# Substitutions in an antibody Fv against a gammaproteobacterial ankyrin

Target, an ankyrin from Gammaproteobacteria: MTDKNEQGIANFAALKTAIVNGEEKLIKELLSKQPMQELEKGYLLDLAKMNDNRDIIKLIEDIPEQK

Starting Fv, numbered sequentially along each chain: VH: QVQLQQSGPRLVRPSQTLSLTCAISGDSISGSGAAWSWIRQSPSRGLEWLGRTFSRRTWYNDYAVSVKSRITVNPDTSRNQFTLQLNSVTPEDTALYYCARLSYDLESPFGSYFDYWGQGTLVTVSS VL: QSALTQPASVSGSPGQSITISCTGTSSNIGGINAVNWYQQHPDKAPKVLLYEVSKRPSGVSSRFSGSKSGNTASLTISGLQAEDQADYHCSSYSSDSKWVFGGGTKLTVL

Co-folded model of the target and the binder:
Amino acid sequence: MTDKNEQGIANFAALKTAIVNGEEKLIKELLSKQPMQELEKGYLLDLAKMNDNRDIIKLIEDIPEQK
Amino acid sequence: QVQLQQSGPRLVRPSQTLSLTCAISGDSISGSGAAWSWIRQSPSRGLEWLGRTFSRRTWYNDYAVSVKSRITVNPDTSRNQFTLQLNSVTPEDTALYYCARLSYDLESPFGSYFDYWGQGTLVTVSS
Amino acid sequence: QSALTQPASVSGSPGQSITISCTGTSSNIGGINAVNWYQQHPDKAPKVLLYEVSKRPSGVSSRFSGSKSGNTASLTISGLQAEDQADYHCSSYSSDSKWVFGGGTKLTVL
């Protein structure tokens, strides 16, 4: 539970950067570490659509939402 | 430098369609990292986001729930512009209409804002 | 009415500090840090002052600062100057309408 409890702002910044840079493998690694709030997922999906990488858009669309 | 220039009629009768155009210079409508929006302003409601279009290859549209049944925002890549159509207008649609570019700050997780705005078009809906 | 609540007006004297509040819900301000402030002078389009709660774009004075606690965001203007007399609008990313705005606050510098 130690290092795996360091979710939050640092992981979102890394995830956002990976989305913008098209780093699909890194996105997959980052996503396995955290569930996502509906509002945060919506924001990241908008960002992915603005960069228009279909594989990344699909990855973000498939994130399970936390209520 | 980016400039947004609006055009369109300033008087529209109730039940008609409000149509506005936003021409872009200094940027491409298909450029990455931006979304192209319509925002209106009235004394009673302040600023109100209406909708947007964006993308490089696949065009996406999102609309505010309050106008979703009546609004269309269309890109025109050949003219480097985008349009607003708002159907079935009423006097409550009287407002100062702006087009605006939403840009993302790549150095921040949640940084995005409307960085360039058109000059505004006051549209009056009355008979 | 507006999705975010701002006071209709505030006033201050040159050199003083003032704070403008912006209250929303967990579906906007409380749920994400995509919270912005815009300044609007008469007959002009809005101009961004702050984004992501407290970040300043290039060219915006450090006299403008921002914070958020719970569902309420705040804009603080220190060292108030005559040119700060304007309308101020908060905005937030939102689950329902992508972006929502406050009703605006008129700042008068006396």

Every structure and effect described here comes from comparing computer predictions of the complex, and none is measured.

## 1. Light-chain Y93→F

Light-chain Y93, in CDR-L3, lies against target L39, G42, Y43 and D46, hydrogen-bonding to D46 and the backbone of G42 and Y43. The predicted effect of Y93→F on binding is detrimental, and the starting design remains the incumbent.

The variant cannot be placed reliably on the target, so its contacts are unknown. Phenylalanine lacks only the hydroxyl, which suggests that this position needs a hydrogen-bond donor.

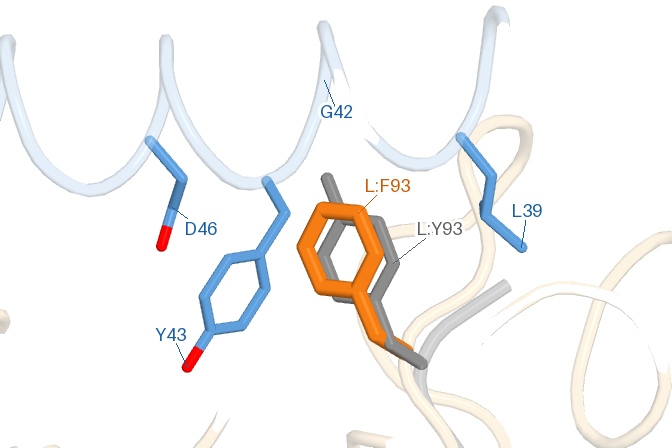
Light-chain Y93→F, with the old side chain in gray, the new one in orange, and target L39, G42, Y43 and D46 in blue. Dashes in these pictures mark polar contacts in a single prediction; the text goes by what most predictions agree on, which may be fewer bonds.

## 2. Heavy-chain R56→K

Heavy-chain R56, in CDR-H2, only grazes target M50, N51 and D52. Judged against the incumbent, R56→K confers improved predicted binding and is carried forward.

The lysine rests against target N51. It keeps the positive charge, and its smaller tip may fit this edge of the site more easily.

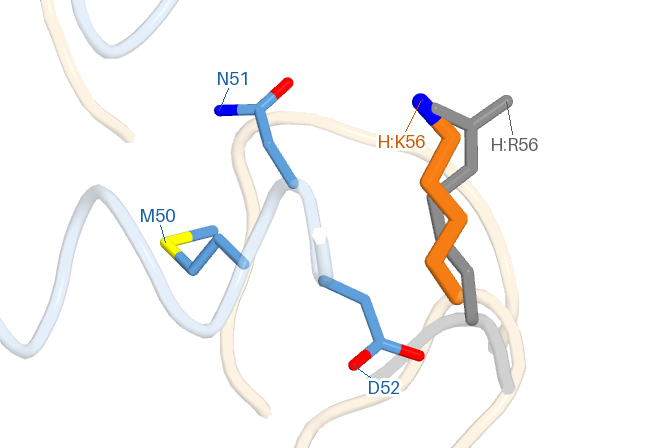
Heavy-chain R56→K beside target M50, N51 and D52.

## 3. Heavy-chain F110→Y and light-chain A34→Y

Heavy-chain F110, in CDR-H3, sits against target F12 and Y43, while light-chain A34, in CDR-L1, brushes that same Y43. Set against the incumbent, the double-tyrosine variant is predicted to be a far weaker binder and is dropped.

No dependable binding arrangement emerges. An added hydroxyl among the aromatic rings or crowding around target Y43 could be responsible, but the two substitutions cannot be separated.

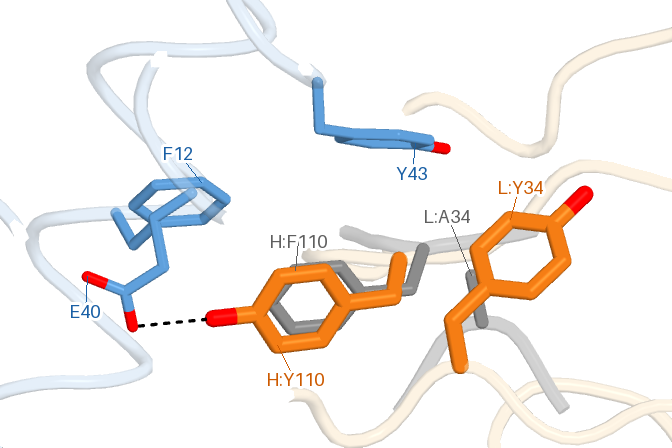
Heavy-chain F110→Y and light-chain A34→Y with target F12, E40 and Y43.

## 4. Heavy-chain R57→T

Heavy-chain R57, in CDR-H2, lies along target D52, forming a salt bridge and backbone hydrogen bonds. The computed effect of R57→T on binding is about neutral, so the incumbent stands.

Threonine keeps a bond from its backbone to target D52 and adds one from its side chain, while heavy-chain Y60 loses its bond to that aspartate. The salt bridge appears dispensable.

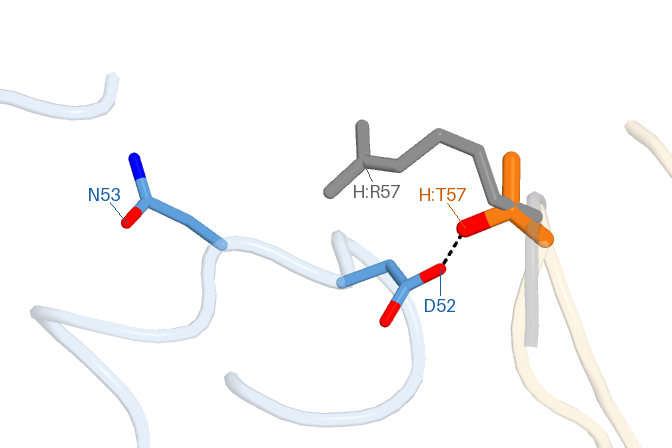
Heavy-chain R57→T near target D52 and N53.

## 5. Heavy-chain Y104→G

Heavy-chain Y104, in CDR-H3, covers target L47 and M50. Relative to the incumbent, Y104→G confers diminished predicted binding and is not kept.

Glycine makes no lasting contact. New contacts form elsewhere, including a hydrogen bond from heavy-chain S55 to target D52, but they apparently cannot make up for uncovering a hydrophobic patch.

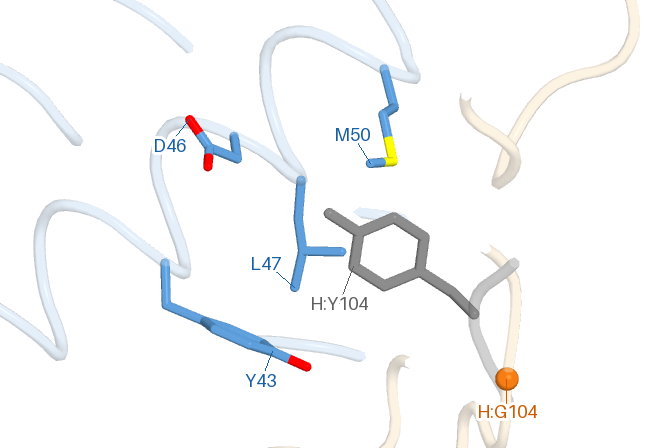
Heavy-chain Y104→G facing target Y43, D46, L47 and M50.

## 6. Heavy-chain R57→K and Y60→H

In CDR-H2, heavy-chain R57 holds target D52 by a salt bridge and hydrogen bonds. Heavy-chain Y60 bonds to the same aspartate and leans on target K49. The variant with R57→K and Y60→H is modelled as a weaker binder than the incumbent and is set aside.

Lysine retains only its backbone bond to target D52. Histidine still bonds to D52 but leaves target K49. The smaller ring may cover too little surface, although this pairing does not isolate it.

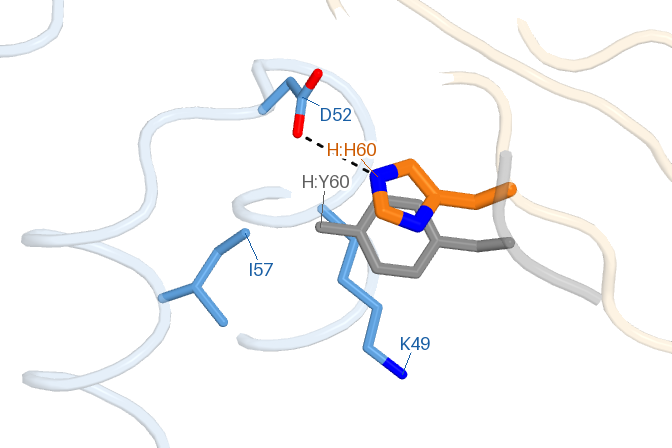
Heavy-chain Y60→H with target K49, D52 and I57.

## 7. Heavy-chain G33→L and light-chain S94→A

Heavy-chain G33, in CDR-H1, scarcely reaches target M50, and light-chain S94, in CDR-L3, is similarly marginal at target L39. The joint effect of G33→L and S94→A on predicted binding is favorable, and both enter the incumbent.

Leucine settles against target V20 and M50, while the alanine stays peripheral. The backbone of heavy-chain G111 also gains hydrogen bonds to target K16 and Y43. Extra hydrophobic burial by leucine is a plausible explanation, though neither substitution is tested alone.

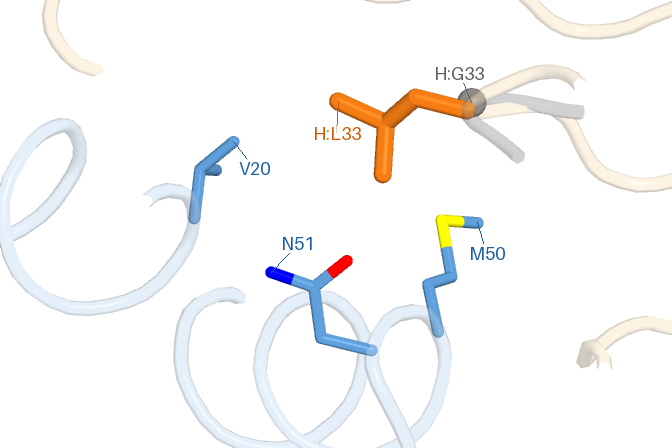
Heavy-chain G33→L beside target V20, M50 and N51.

## 8. Heavy-chain S55→W and Y60→V

Heavy-chain S55, in CDR-H2, hydrogen-bonds to the backbone of target K49, and heavy-chain Y60 contacts target K49 and D52. Judged against the incumbent, S55→W with Y60→V confers diminished modelled binding, and neither is retained.

Tryptophan merely skims target M50, valine has no stable contact, and heavy-chain T58 loses its backbone bond to target D52. The pair probably dismantles much of the polar network around this loop.

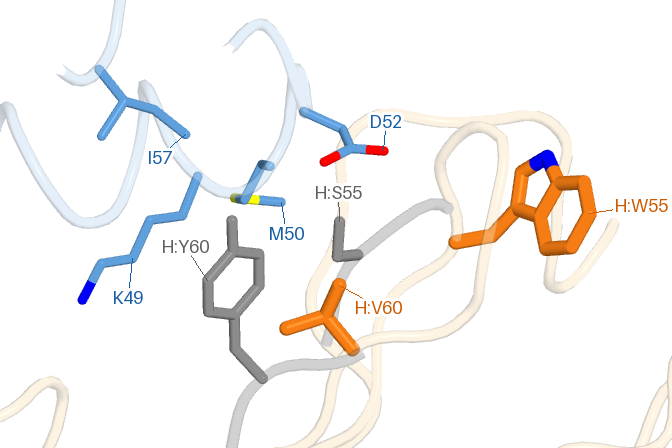
Heavy-chain S55→W and Y60→V with target K49, M50, D52 and I57.

## 9. Heavy-chain S108→A

Heavy-chain S108, in CDR-H3, hydrogen-bonds through its backbone to target K16. The S108→A variant is predicted to be roughly equivalent to the incumbent as a binder, so serine stays.

Alanine makes the same bond, with some reshuffling of neighboring CDR-H3 contacts. The serine hydroxyl seems to contribute little, as expected for a main-chain interaction.

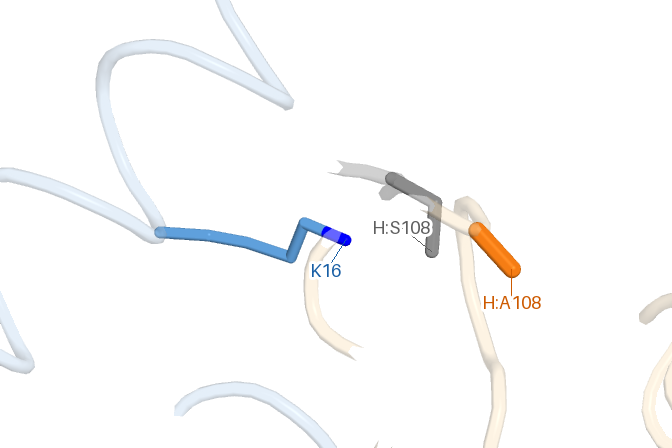
Heavy-chain S108→A next to target K16.

## 10. Light-chain Y93→R

In the incumbent, light-chain Y93 touches target L39, G42 and Y43, with hydrogen bonds to D46 and the backbone of G42 and Y43. The predicted effect of Y93→R on binding is favorable, and this variant becomes the incumbent.

Arginine keeps the contact and hydrogen bond with target G42 and forms a salt bridge with target D46. That aspartate also gains a bond from heavy-chain Y104 and is no longer close to the like charge of heavy-chain D62. Unlike phenylalanine, arginine remains a donor, and its charge likely suits the acidic site.

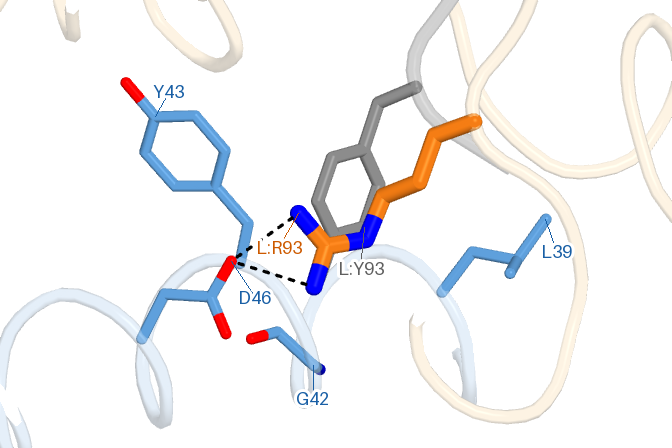
Light-chain Y93→R among target L39, G42, Y43 and D46.

## 11. Heavy-chain A34→V and R57→K

Heavy-chain A34, in CDR-H1, lightly touches target M50, and heavy-chain R57 now holds target D52 only through its backbone. Compared with the incumbent, A34→V with R57→K confers essentially no change in predicted binding, and the pair is not adopted.

Both new residues repeat the old contacts, which probably explains the lack of effect.

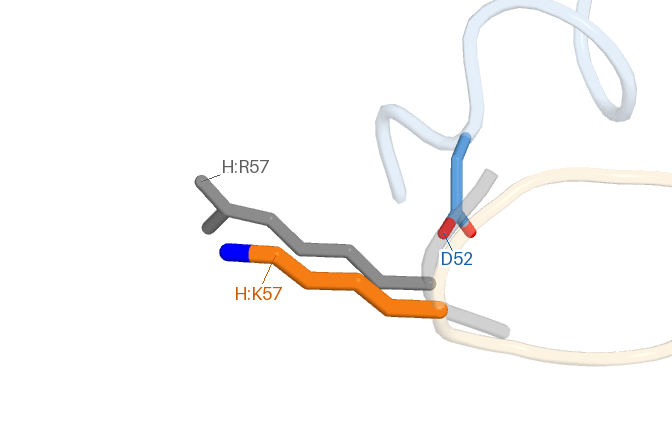
Heavy-chain R57→K beside target D52.

## 12. Heavy-chain A34→V and S103→Y

Heavy-chain A34 sits at the fringe of target M50, while heavy-chain S103, in CDR-H3, has no consistent target partner. The variant with A34→V and S103→Y is computed to bind about as well as the incumbent, which stays.

Valine remains marginal and tyrosine finds no steady partner. Added bulk seems to offer little where it does not engage the target.

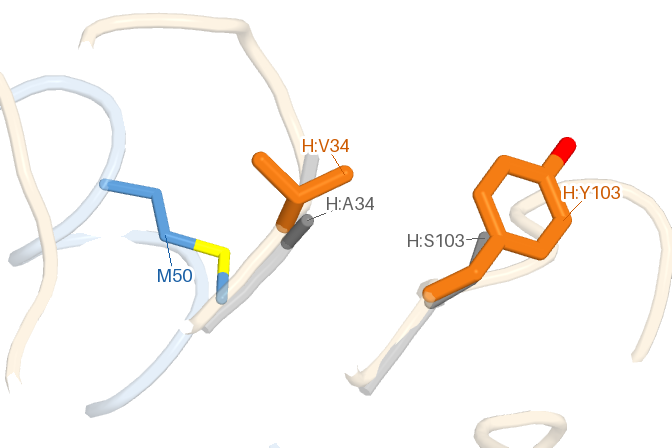
Heavy-chain A34→V and S103→Y with target M50.

## 13. Heavy-chain R57→K and light-chain W99→F

Heavy-chain R57 makes its backbone bond to target D52, and light-chain W99, in CDR-L3, just reaches target D46. The modelled effect of R57→K with W99→F on binding is about neutral, and neither is carried forward.

Lysine preserves the bond, while phenylalanine loses the glancing contact, which presumably adds little.

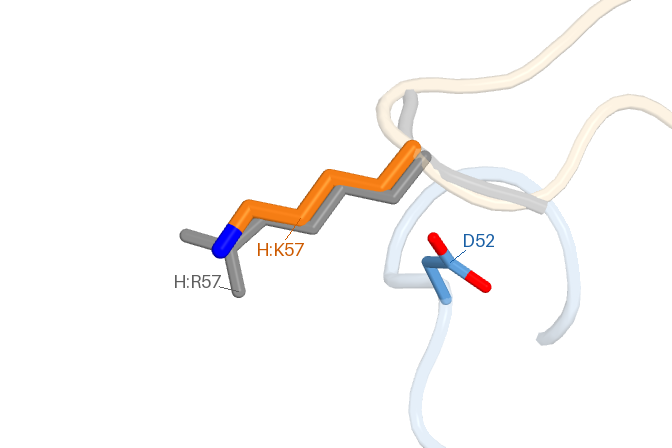
Heavy-chain R57→K near target D52.

## 14. Heavy-chain R57→K

Heavy-chain R57, bonded through its backbone to target D52, is here substituted alone. Judged against the incumbent, R57→K confers no appreciable change in predicted binding, and arginine stays.

The backbone bond persists, as it does with threonine, so the side chain appears secondary. This points toward heavy-chain Y60→H as the liability in variant 6, although the incumbent has changed since then.

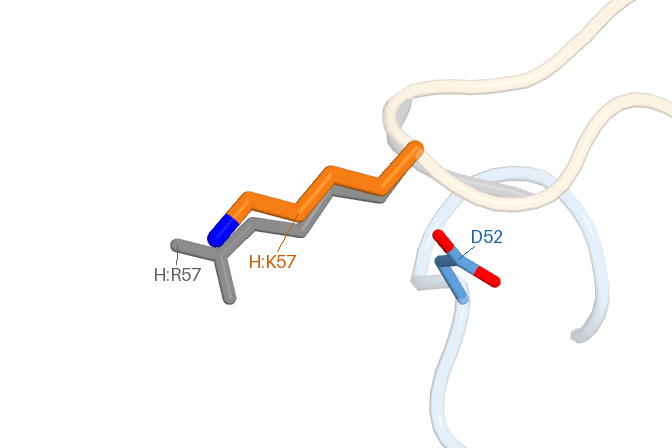
Heavy-chain R57→K with target D52.

## 15. Heavy-chain Y104→R

Heavy-chain Y104 now nestles among target Y43, D46, L47 and M50 and hydrogen-bonds to D46. Set against the incumbent, the Y104→R variant is predicted to be a much weaker binder and is discarded.

Arginine still touches target L47 and M50 and forms a salt bridge with D46, but loses Y43. Light-chain K98 also pairs with target D46, while light-chain R93 loses its hold on target G42. The site likely prefers a neutral ring, and another cation may crowd the charges around the aspartate.

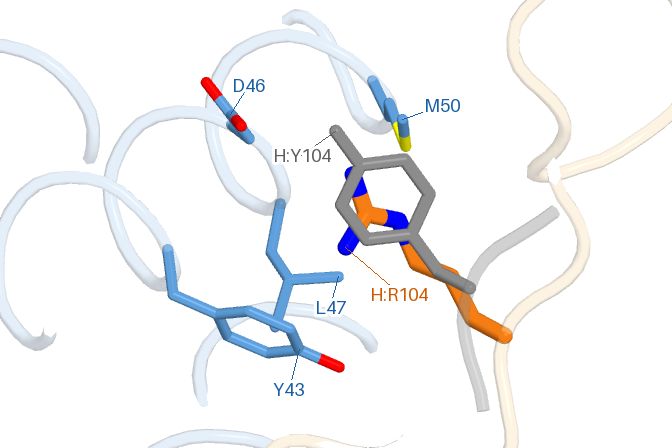
Heavy-chain Y104→R facing target Y43, D46, L47 and M50.

## 16. Heavy-chain A34→V

Heavy-chain A34 has only its faint contact with target M50. The predicted effect of A34→V alone on binding is about neutral, and the incumbent is unchanged.

Valine engages target M50 no more than alanine does, consistent with a tolerant position at the rim.

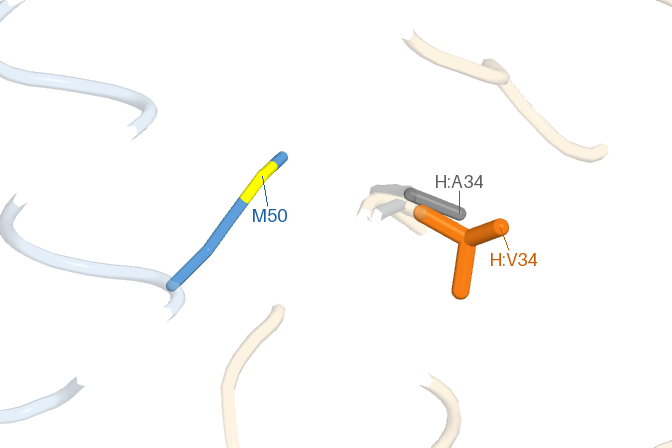
Heavy-chain A34→V near target M50.

## The resulting design

The best design is variant 10, which carries heavy-chain G33→L and R56→K with light-chain Y93→R and S94→A. It is predicted to bind far better than the starting Fv, and its interface is modelled with confidence.

Final Fv: VH: QVQLQQSGPRLVRPSQTLSLTCAISGDSISGSLAAWSWIRQSPSRGLEWLGRTFSKRTWYNDYAVSVKSRITVNPDTSRNQFTLQLNSVTPEDTALYYCARLSYDLESPFGSYFDYWGQGTLVTVSS VL: QSALTQPASVSGSPGQSITISCTGTSSNIGGINAVNWYQQHPDKAPKVLLYEVSKRPSGVSSRFSGSKSGNTASLTISGLQAEDQADYHCSSRASDSKWVFGGGTKLTVL

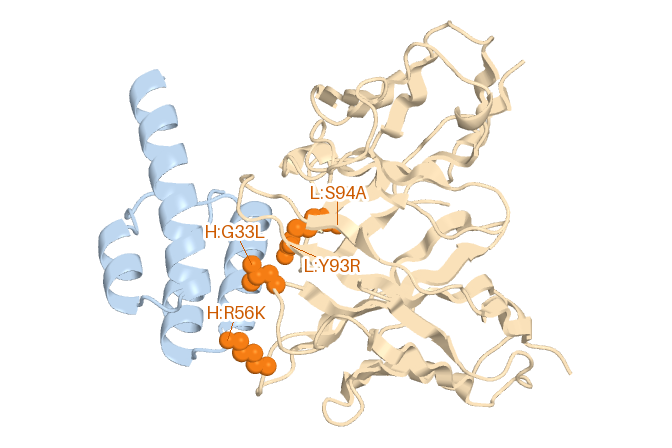
The whole final complex, with the target in pale blue, the binder in pale orange and the substituted side chains as orange spheres.

## What this target wants from a binder

The predictions favor covering the target's helical face with aromatic and aliphatic side chains. Heavy-chain Y104 lies over target Y43, L47 and M50, heavy-chain F110 meets target F12 and Y43, and heavy-chain L33 and L106 share target V20. The support for L33 comes from a paired substitution.

Two target aspartates anchor the polar contacts. Target D46 pairs with heavy-chain R52 and favors a hydrogen-bond donor at light-chain position 93, with arginine the best of those tried. Target D52 and nearby K49 are held by the CDR-H2 backbone and by heavy-chain S55, T58 and Y60. Beside them, lysine is preferred to arginine at heavy-chain position 56.

The predictions disfavor phenylalanine at light-chain 93 and glycine or arginine at heavy-chain 104. On paired evidence only, they also disfavor shrinking heavy-chain Y60, enlarging heavy-chain S55, and placing tyrosines at heavy-chain 110 and light-chain 34. Heavy-chain positions 34, 57 and 108, whose contacts are marginal or run through the backbone, tolerate the substitutions tried but offer no predicted gain.